The target is bS16, a protein of the bacterial small ribosomal subunit. The site on it is formed by two helical stretches and the loop between them, and the binder is a 126-residue nanobody (VHH).

Target sequence: MSVKLRLTRMGNKKRSFFRIVATNTASRRDGRPLEFLGYYNPQVSPADIKIDTDKVQKWMDLGAEMSDTVRSLMKQYAKKADA

Starting nanobody: QVQLVESGGGLVQAGGSLRLSCAASGRTSRLYIMGWFRQAPGKEREIVGAISLRSGRTYYADSVRGRVTISRDYAQNTVYLQMNSLKPEDTAVYYCAATNNVAALFDGRPADFFYWGQGTQVTVSS

Predicted complex (target, then binder):
């Protein structure tokens, strides 16, 4: 089973809100995610990012791939949580 | 908020072994990754290896693979770097580093680590 950590857009094109999810890459396009990992709301300043780091670690330990966008959000979230 | 203190550096003969320690204090409950970097004079700081504080998973740079081991003391927030079969090219200042960014285990880039120790010198004589 191949798993990827990626964003899914919620809301509409004018007011995007994103969930961060683990998905099975073999699943159909509208399949349910394996697990919700957090969210990204770019409509506020600074952007609102929340990530369950323990769940991300779990999937990475199982060999999941992380999209470039999720990798960027992990770095941003880690910096903000550190403050 | 997190302080890292390295110890165990020094002078050692080629072929010898050395164990470095890094003690973490402060707000350590948010740390996910600790690692070791080194910097020889005139060179860029490079990763030696890293460990996940949650799972114990380790990563080692190719240049040291098979010669180093990273371990942790669960009770004392201390991470160790055991170096064996040391070579003169291992001479460098060694730095302990830490981060709450779990992706850092796989990328090994200094920019992903937010906390750094002051460094300890390791000198390997021929």
């Amino acid at each position: 089973m191949s798993v990827k950590l990626r964003l899914t857009r919620m809301g509409n094109k004018k007011r995007s809100f994103f969930r961060i999810v683990a998905t099975n890459t073999a699943s159909r396009r509208d399949g349910r995610p394996l697990e919700f990992l957090g969210y990204y709301n770019p409509q506020v300043s600074p952007a609102d990012i929340k990530i369950d780091t323990d769940k991300v670690q779990k999937w990475m330990d199982l060999g999941a791939e992380m999209s470039d966008t999720v990798r960027s959000l992990m770095k941003q979230y880690a910096k903000k949580a550190d403050a | 908020q997190v302080q890292l203190v390295e110890s165990g550096g020094g002078l050692v003969q080629a072929g010898g072994s050395l164990r470095l320690s890094c003690a973490a204090s402060g707000r350590t409950s948010r740390l996910y990754i600790m690692g070791w970097f080194r910097q020889a004079p005139g060179k860029e700081r490079e990763i030696v290896g890293a460990i996940s504080l949650r799972s114990g998973r380790t990563y080692y740079a190719d240049s040291v693979r098979g010669r180093v081991t990273i371990s942790r003391d669960y009770a004392q927030n201390t991470v160790y770097l055991q170096m064996n079969s040391l070579k003169p090219e291992d001479t460098a200042v060694y730095y302990c580093a830490a981060t709450n960014n779990v992706a850092a285990l796989f990328d090994g880039r200094p920019a992903d680590f937010f906390y750094w120790g002051q460094g300890t010198q390791v000198t390997v004589s021929s």

Numbering runs sequentially along each chain, with no antibody scheme. Every structure and binding effect here comes from computation, not experiment. Each candidate is built on, and compared with, the best design so far, which I call the reference.

At the start, the nanobody's CDR1 and CDR2 face the target helix running from T53 to D61. CDR3 reaches both that helix and the one from R71 to D82, which presents basic side chains, A78 and an aspartate.

The first candidate is D112A in CDR3, and its predicted affinity falls below the reference's. The binder's D112 only grazes the target's K75, yet with alanine there the complex cannot be modelled reliably. A carboxylate near a lysine may help electrostatically even without close contact. The starting design remains the reference.

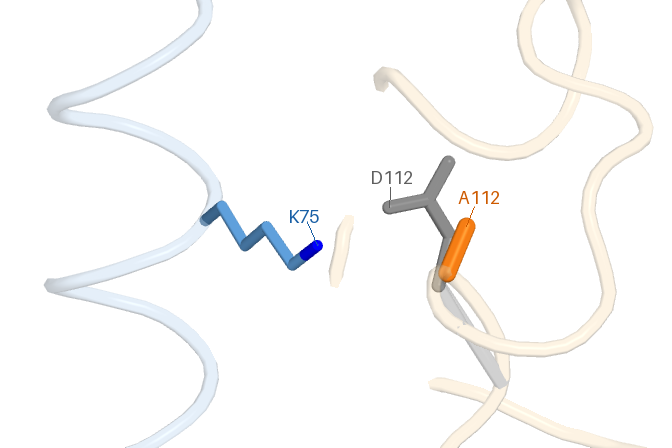
D112A near the target's K75, laid onto the earlier design's pose, with the old side chain gray, the new one orange and target residues blue. Throughout, dashed lines are the polar contacts of just the one model drawn; the description keeps to bonds found in a majority of the models.

With F114W and Y115F included, the binder is predicted to underperform the reference. In CDR3, F114 rests against the target's A78, K79 and D82, while Y115 hydrogen-bonds to D82. The pair enlarges one ring and strips the hydroxyl from the other, and no dependable pose emerges. Either could be responsible, and neither is kept.

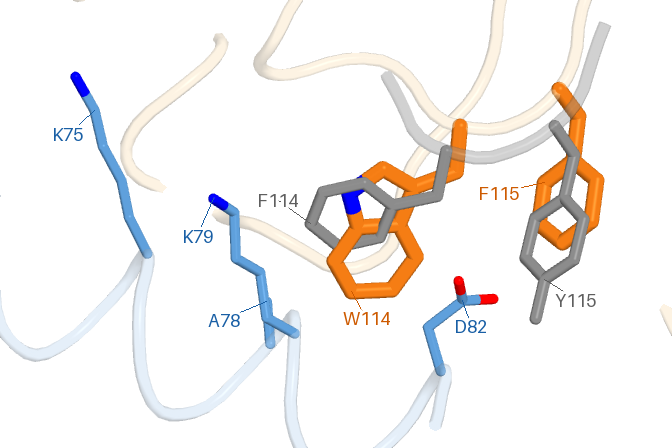
F114W and Y115F beside the target's K75, A78, K79 and D82.

Next come R109A and A111R in CDR3, and the modelled hold on the target is looser. Removing R109 from beside the target's like-charged K75 looks sensible, but position 111 also brushes that lysine, so the pair may simply relocate the repulsion. The binding mode becomes uncertain, and both are dropped.

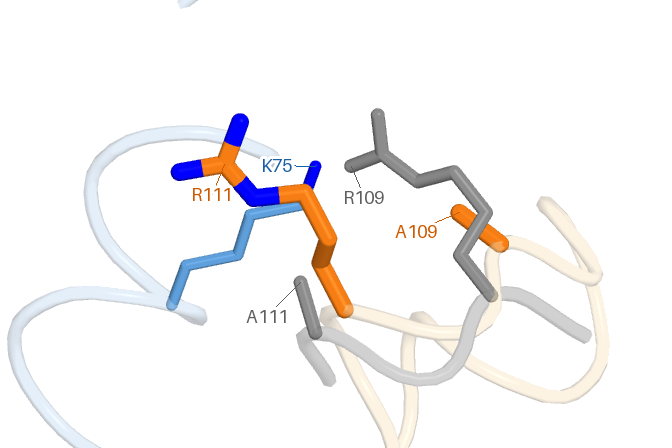
A111R and R109A near the target's K75.

For F106Y with F114L, the computed verdict is inconsequential. The binder's Y106 keeps the contact with the target's M60 and adds a hydrogen bond to D61, whereas L114 touches D82 but loses A78 and K79. Elsewhere, the binder's R57 gains a salt bridge to D61 and N101 meets M74, while the R54–D54 salt bridge and S55–D61 hydrogen bond disappear. Gains and losses seem to cancel, and the reference stands.

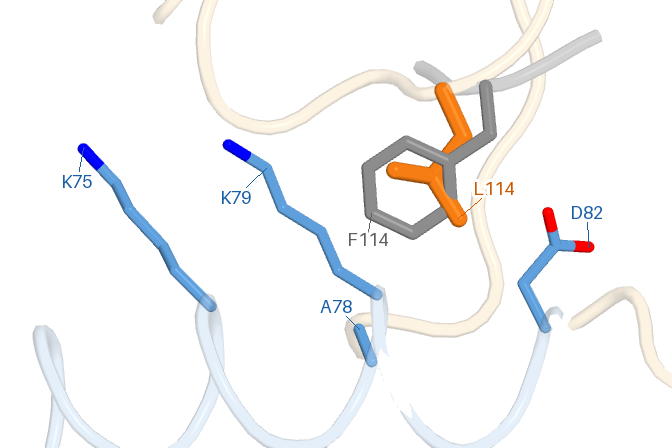
F114L with the target's K75, A78, K79 and D82.

F114Y alone is expected to lower affinity. It adds just a hydroxyl to the ring lying on the target's A78 and K79, yet the model no longer settles on a pose. Perhaps that spot accommodates a polar ring tip poorly. Phenylalanine stays.

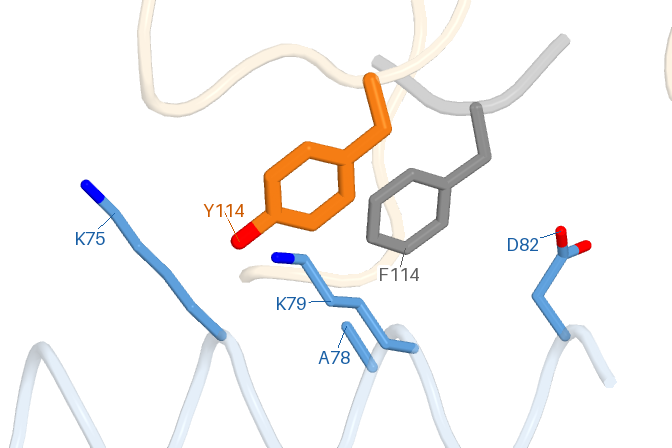
F114Y next to the target's K75, A78, K79 and D82.

With F114M, predicted affinity is diminished and the placement is unreliable. Methionine is hydrophobic but flexible, so I infer that greasiness alone cannot replace a flat ring against the target's A78 and K79. It is discarded.

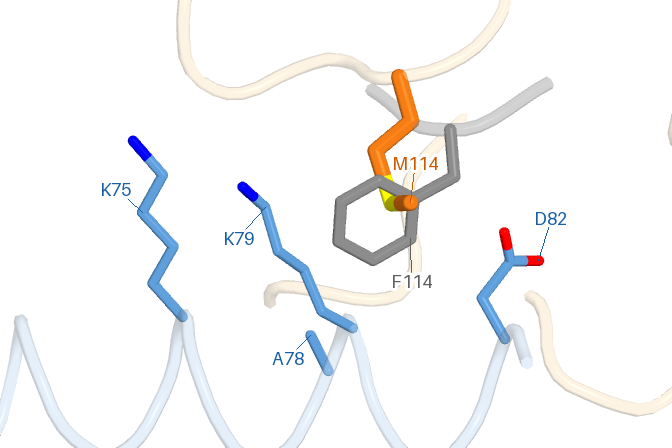
F114M alongside the target's K75, A78, K79 and D82.

A binder carrying L31I and F114L is predicted to trail the reference. L31 in CDR1 has no persistent target contact, and leucine at 114 again removes the ring. With no trustworthy pose the two cannot be separated, and neither goes forward.

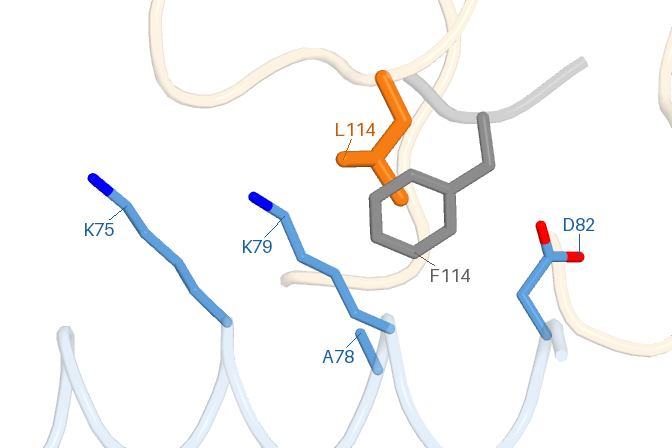
F114L facing the target's K75, A78, K79 and D82.

The next change is N100S with A111G, both in CDR3, and the modelled grip is tighter. Serine keeps asparagine's hydrogen bond to the backbone of the target's A78 and adds one to D82. Position 111, which formerly just skimmed the target's K75, now hydrogen-bonds to it through its backbone, possibly because glycine lets the loop come closer. The binder's R57 also gains a salt bridge to D61, while S55 loses its bond there and N101 leaves A78. The credit belongs to the pair, and this becomes the reference.

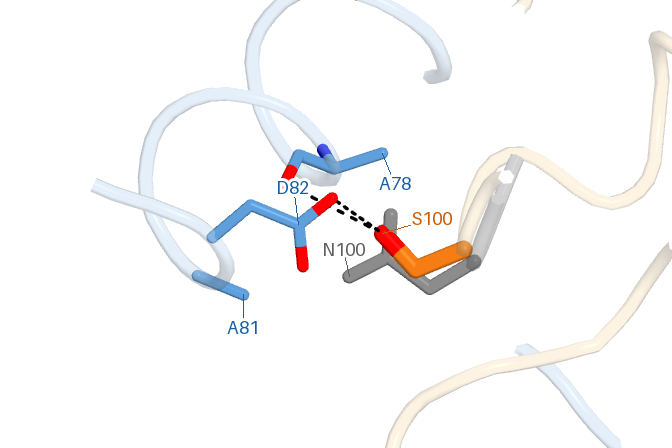
N100S among the target's A78, A81 and D82.

For N101P with G108A, the computed verdict is strongly detrimental. In the reference, the binder's N101 lies against the target's M74, and G108 makes no lasting contact. Both substitutions restrict the CDR3 backbone, which could explain why no convincing complex forms. Both are rejected.

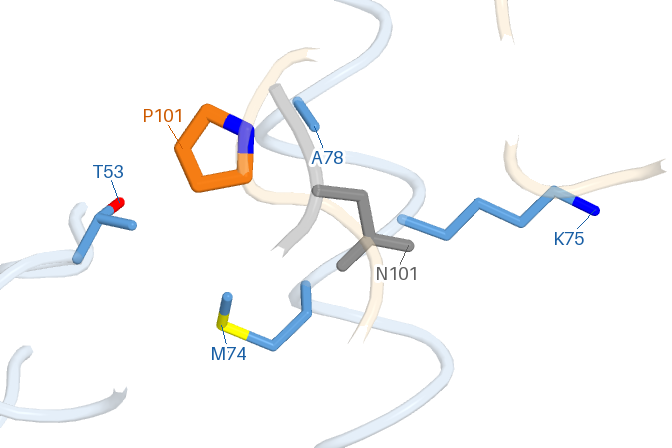
N101P laid onto the earlier design's pose, with the target's T53, M74, K75 and A78.

R30S with N101P is expected to lower affinity sharply. R30 in CDR1 had hydrogen-bonded to the backbone of the target's A81, which short serine is unlikely to reach, and the pose is again unresolved. Proline is common to this candidate and the previous one, making it a suspect, though it is never tested alone. The reference is unchanged.

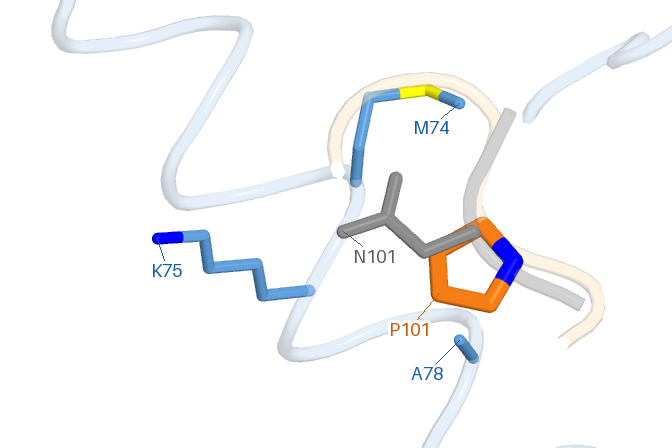
N101P near the target's M74, K75 and A78.

With Y32D and D107E, predicted affinity is about level with the reference. Aspartate at binder position 32 gives up tyrosine's contact with the target's T53 and its hydrogen bond to D54. The longer E107 loses the salt bridge to the target's R71 and hardly reaches it. The binder's N101 and A103 pick up A78 and M74 respectively, while V102 leaves V56. These contacts don't readily explain the tie, and the pair is not adopted.

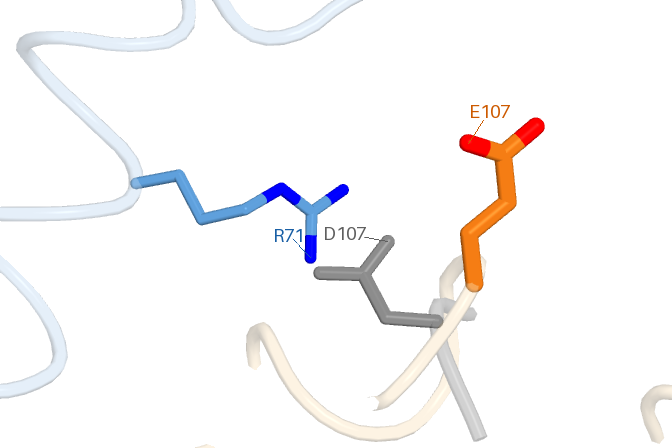
D107E beside the target's R71.

With Y32N and R57H in place, the binder should fall short of the reference, by prediction. R57 in CDR2 had hydrogen-bonded to the backbone of the target's M60 and D61 and formed a salt bridge with D61. Histidine is shorter and mostly neutral, and no clear pose survives. Losing Y32 was tolerated in the previous candidate, so I suspect histidine, without proof. Neither is retained.

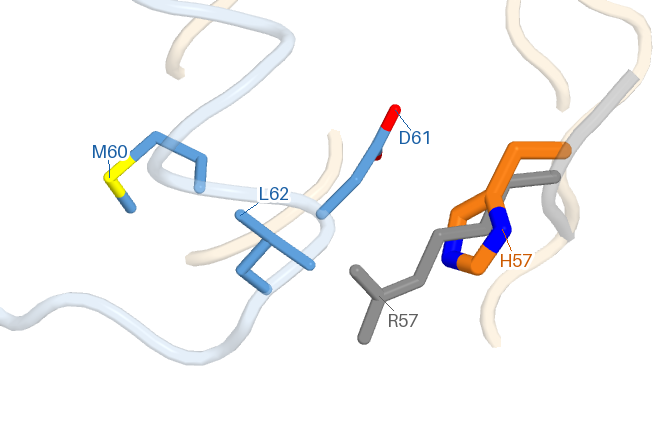
R57H by the target's M60, D61 and L62.

Now the change is F114L by itself, and the modelled hold is much looser. The ring's contacts with the target's A78 and K79 give way to an undetermined binding mode. Leucine seems a poor stand-in, and its earlier tie may have depended on F106Y or on that older background. F114 remains.

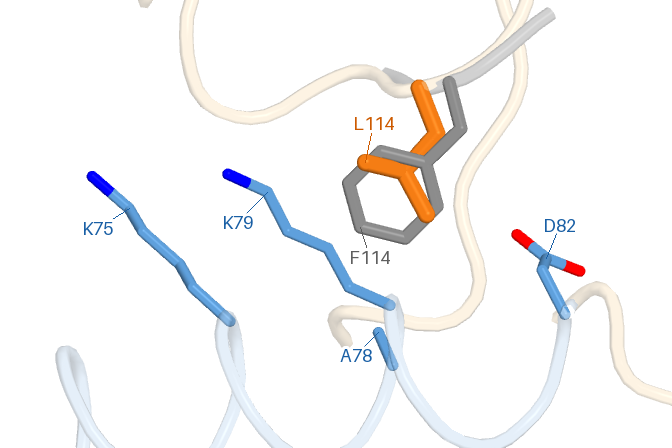
F114L set against the target's K75, A78, K79 and D82.

The computed verdict on A103F in CDR3 is heavily detrimental. The binder's alanine nestles against the target's M66, in the loop between the helices. Phenylalanine suits methionine chemically, but there is probably no room for it, and the variant cannot be placed with confidence. Alanine stays.

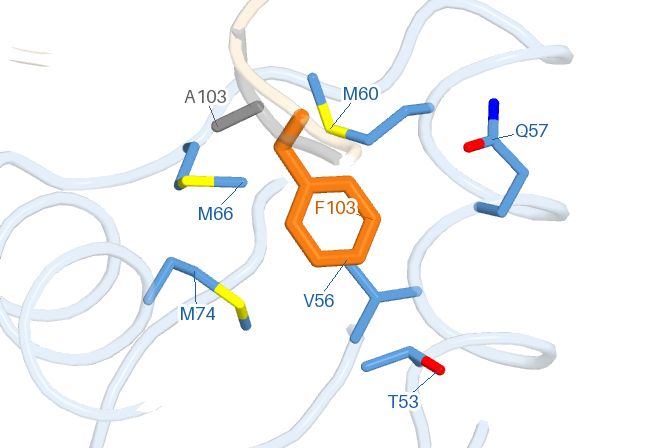
A103F amid the target's T53, V56, Q57, M60, M66 and M74.

F114K is expected to cut affinity substantially. It swaps the ring on the target's A78 and K79 for a flexible positive side chain near K75 and K79. Lost packing plus repulsion would account for the absence of a credible pose, and it is set aside.

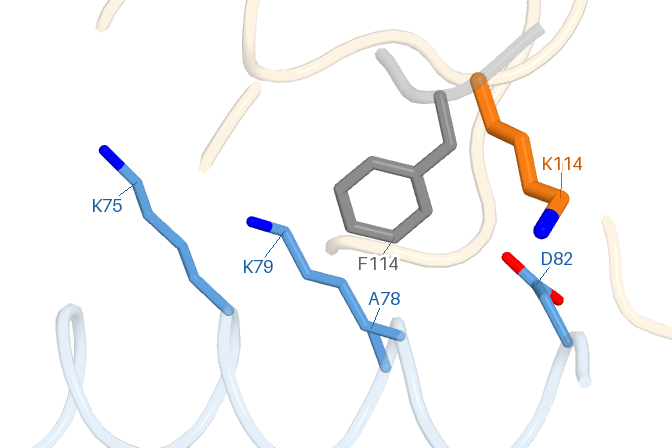
F114K close to the target's K75, A78, K79 and D82.

With D112Q, predicted affinity is greatly diminished and the pose is uncertain. Glutamine remains polar but, like alanine earlier, removes the negative charge near the target's K75. Both results suggest that the charge matters, although aspartate could also be shaping the loop. D112 is kept.

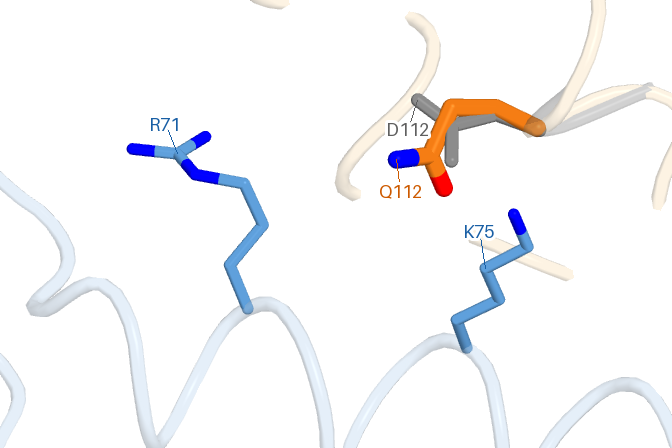
D112Q laid onto the earlier design's pose, near the target's R71 and K75.

Given F106V in CDR3, the binder is predicted to outbind the reference. Phenylalanine leaned on the target's M60, whereas valine sits against R71. The binder's S55 regains its hydrogen bond to D61 and N101 meets K75, while the R57–D61 salt bridge and the bond from S100 to the A78 backbone are lost. The smaller side chain may let the loop seat differently. This is the new reference.

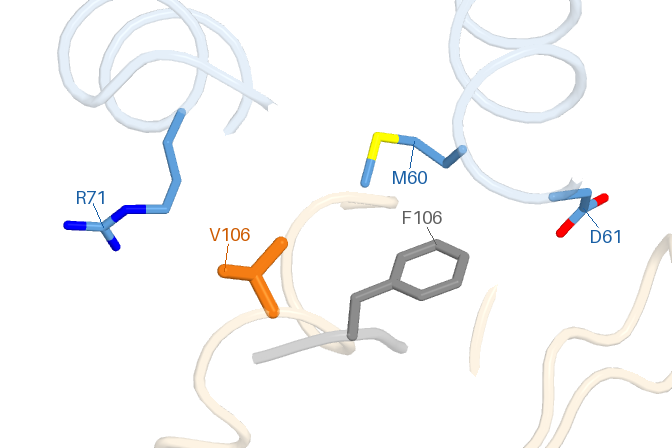
F106V with the target's M60, D61 and R71.

The change to S55G and R57K in CDR2 makes the modelled hold much tighter. Glycine gives up serine's hydrogen bond to the target's D61, and lysine stays against D61 but loses arginine's bond to the M60 backbone. In exchange, the binder's S52 hydrogen-bonds to D61, A103 reaches R71 and V106 reaches M66, although Y115 no longer lies against D82. The benefit plausibly comes from the whole interface settling, and cannot be assigned to either substitution. Both are carried forward.

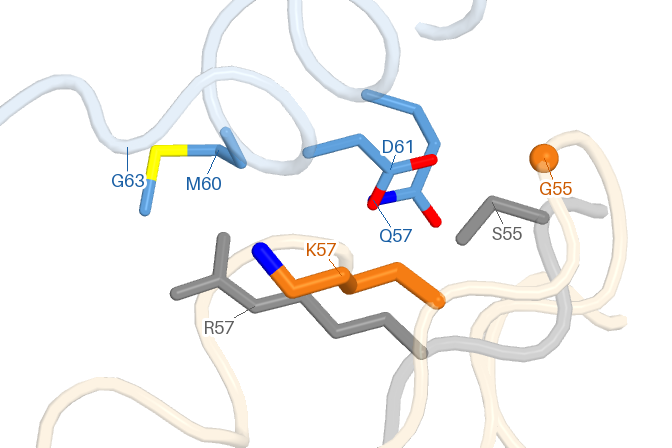
R57K and S55G near the target's Q57, M60, D61 and G63.

That last candidate is the best overall, combining S55G, R57K, N100S, F106V and A111G. It has a confidently modelled interface and is predicted to bind far better than the start.

Final sequence: QVQLVESGGGLVQAGGSLRLSCAASGRTSRLYIMGWFRQAPGKEREIVGAISLRGGKTYYADSVRGRVTISRDYAQNTVYLQMNSLKPEDTAVYYCAATSNVAALVDGRPGDFFYWGQGTQVTVSS

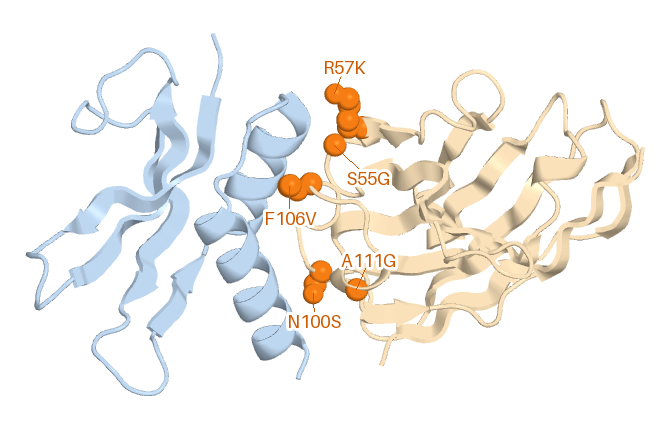
The whole final complex, with the target pale blue, the binder pale orange and side chains that differ from the start as orange spheres.

For this target, the predictions favor compact hydrophobic residues in the middle of the interface. The binder's V102, A103 and V106 together cover the target's V56, M66 and M74 and lie along R71. Toward the end of the second helix they favor phenylalanine at 114, against the target's A78 and K79, and no replacement tried there gave an improvement.

Around that core, the favored chemistry is complementary. In the final model, the binder's D107 and D112 form salt bridges with the target's R71 and K75, and the G111 backbone also bonds to K75. The target's D82 is met by R30, S100 and Y115, its D54 by Y32 and R54, and its D61 by S52 and K57, with glycine at 55 alongside. The Y32 and D107 contacts look negotiable, since losing them together left predicted affinity about the same.

The predictions argue against a bulky ring at binder position 103, a neutral residue at 112 and losing phenylalanine at 114. More tentatively, because these were only tried in pairs, they disfavor proline at 101, arginine at 111 and histidine at 57.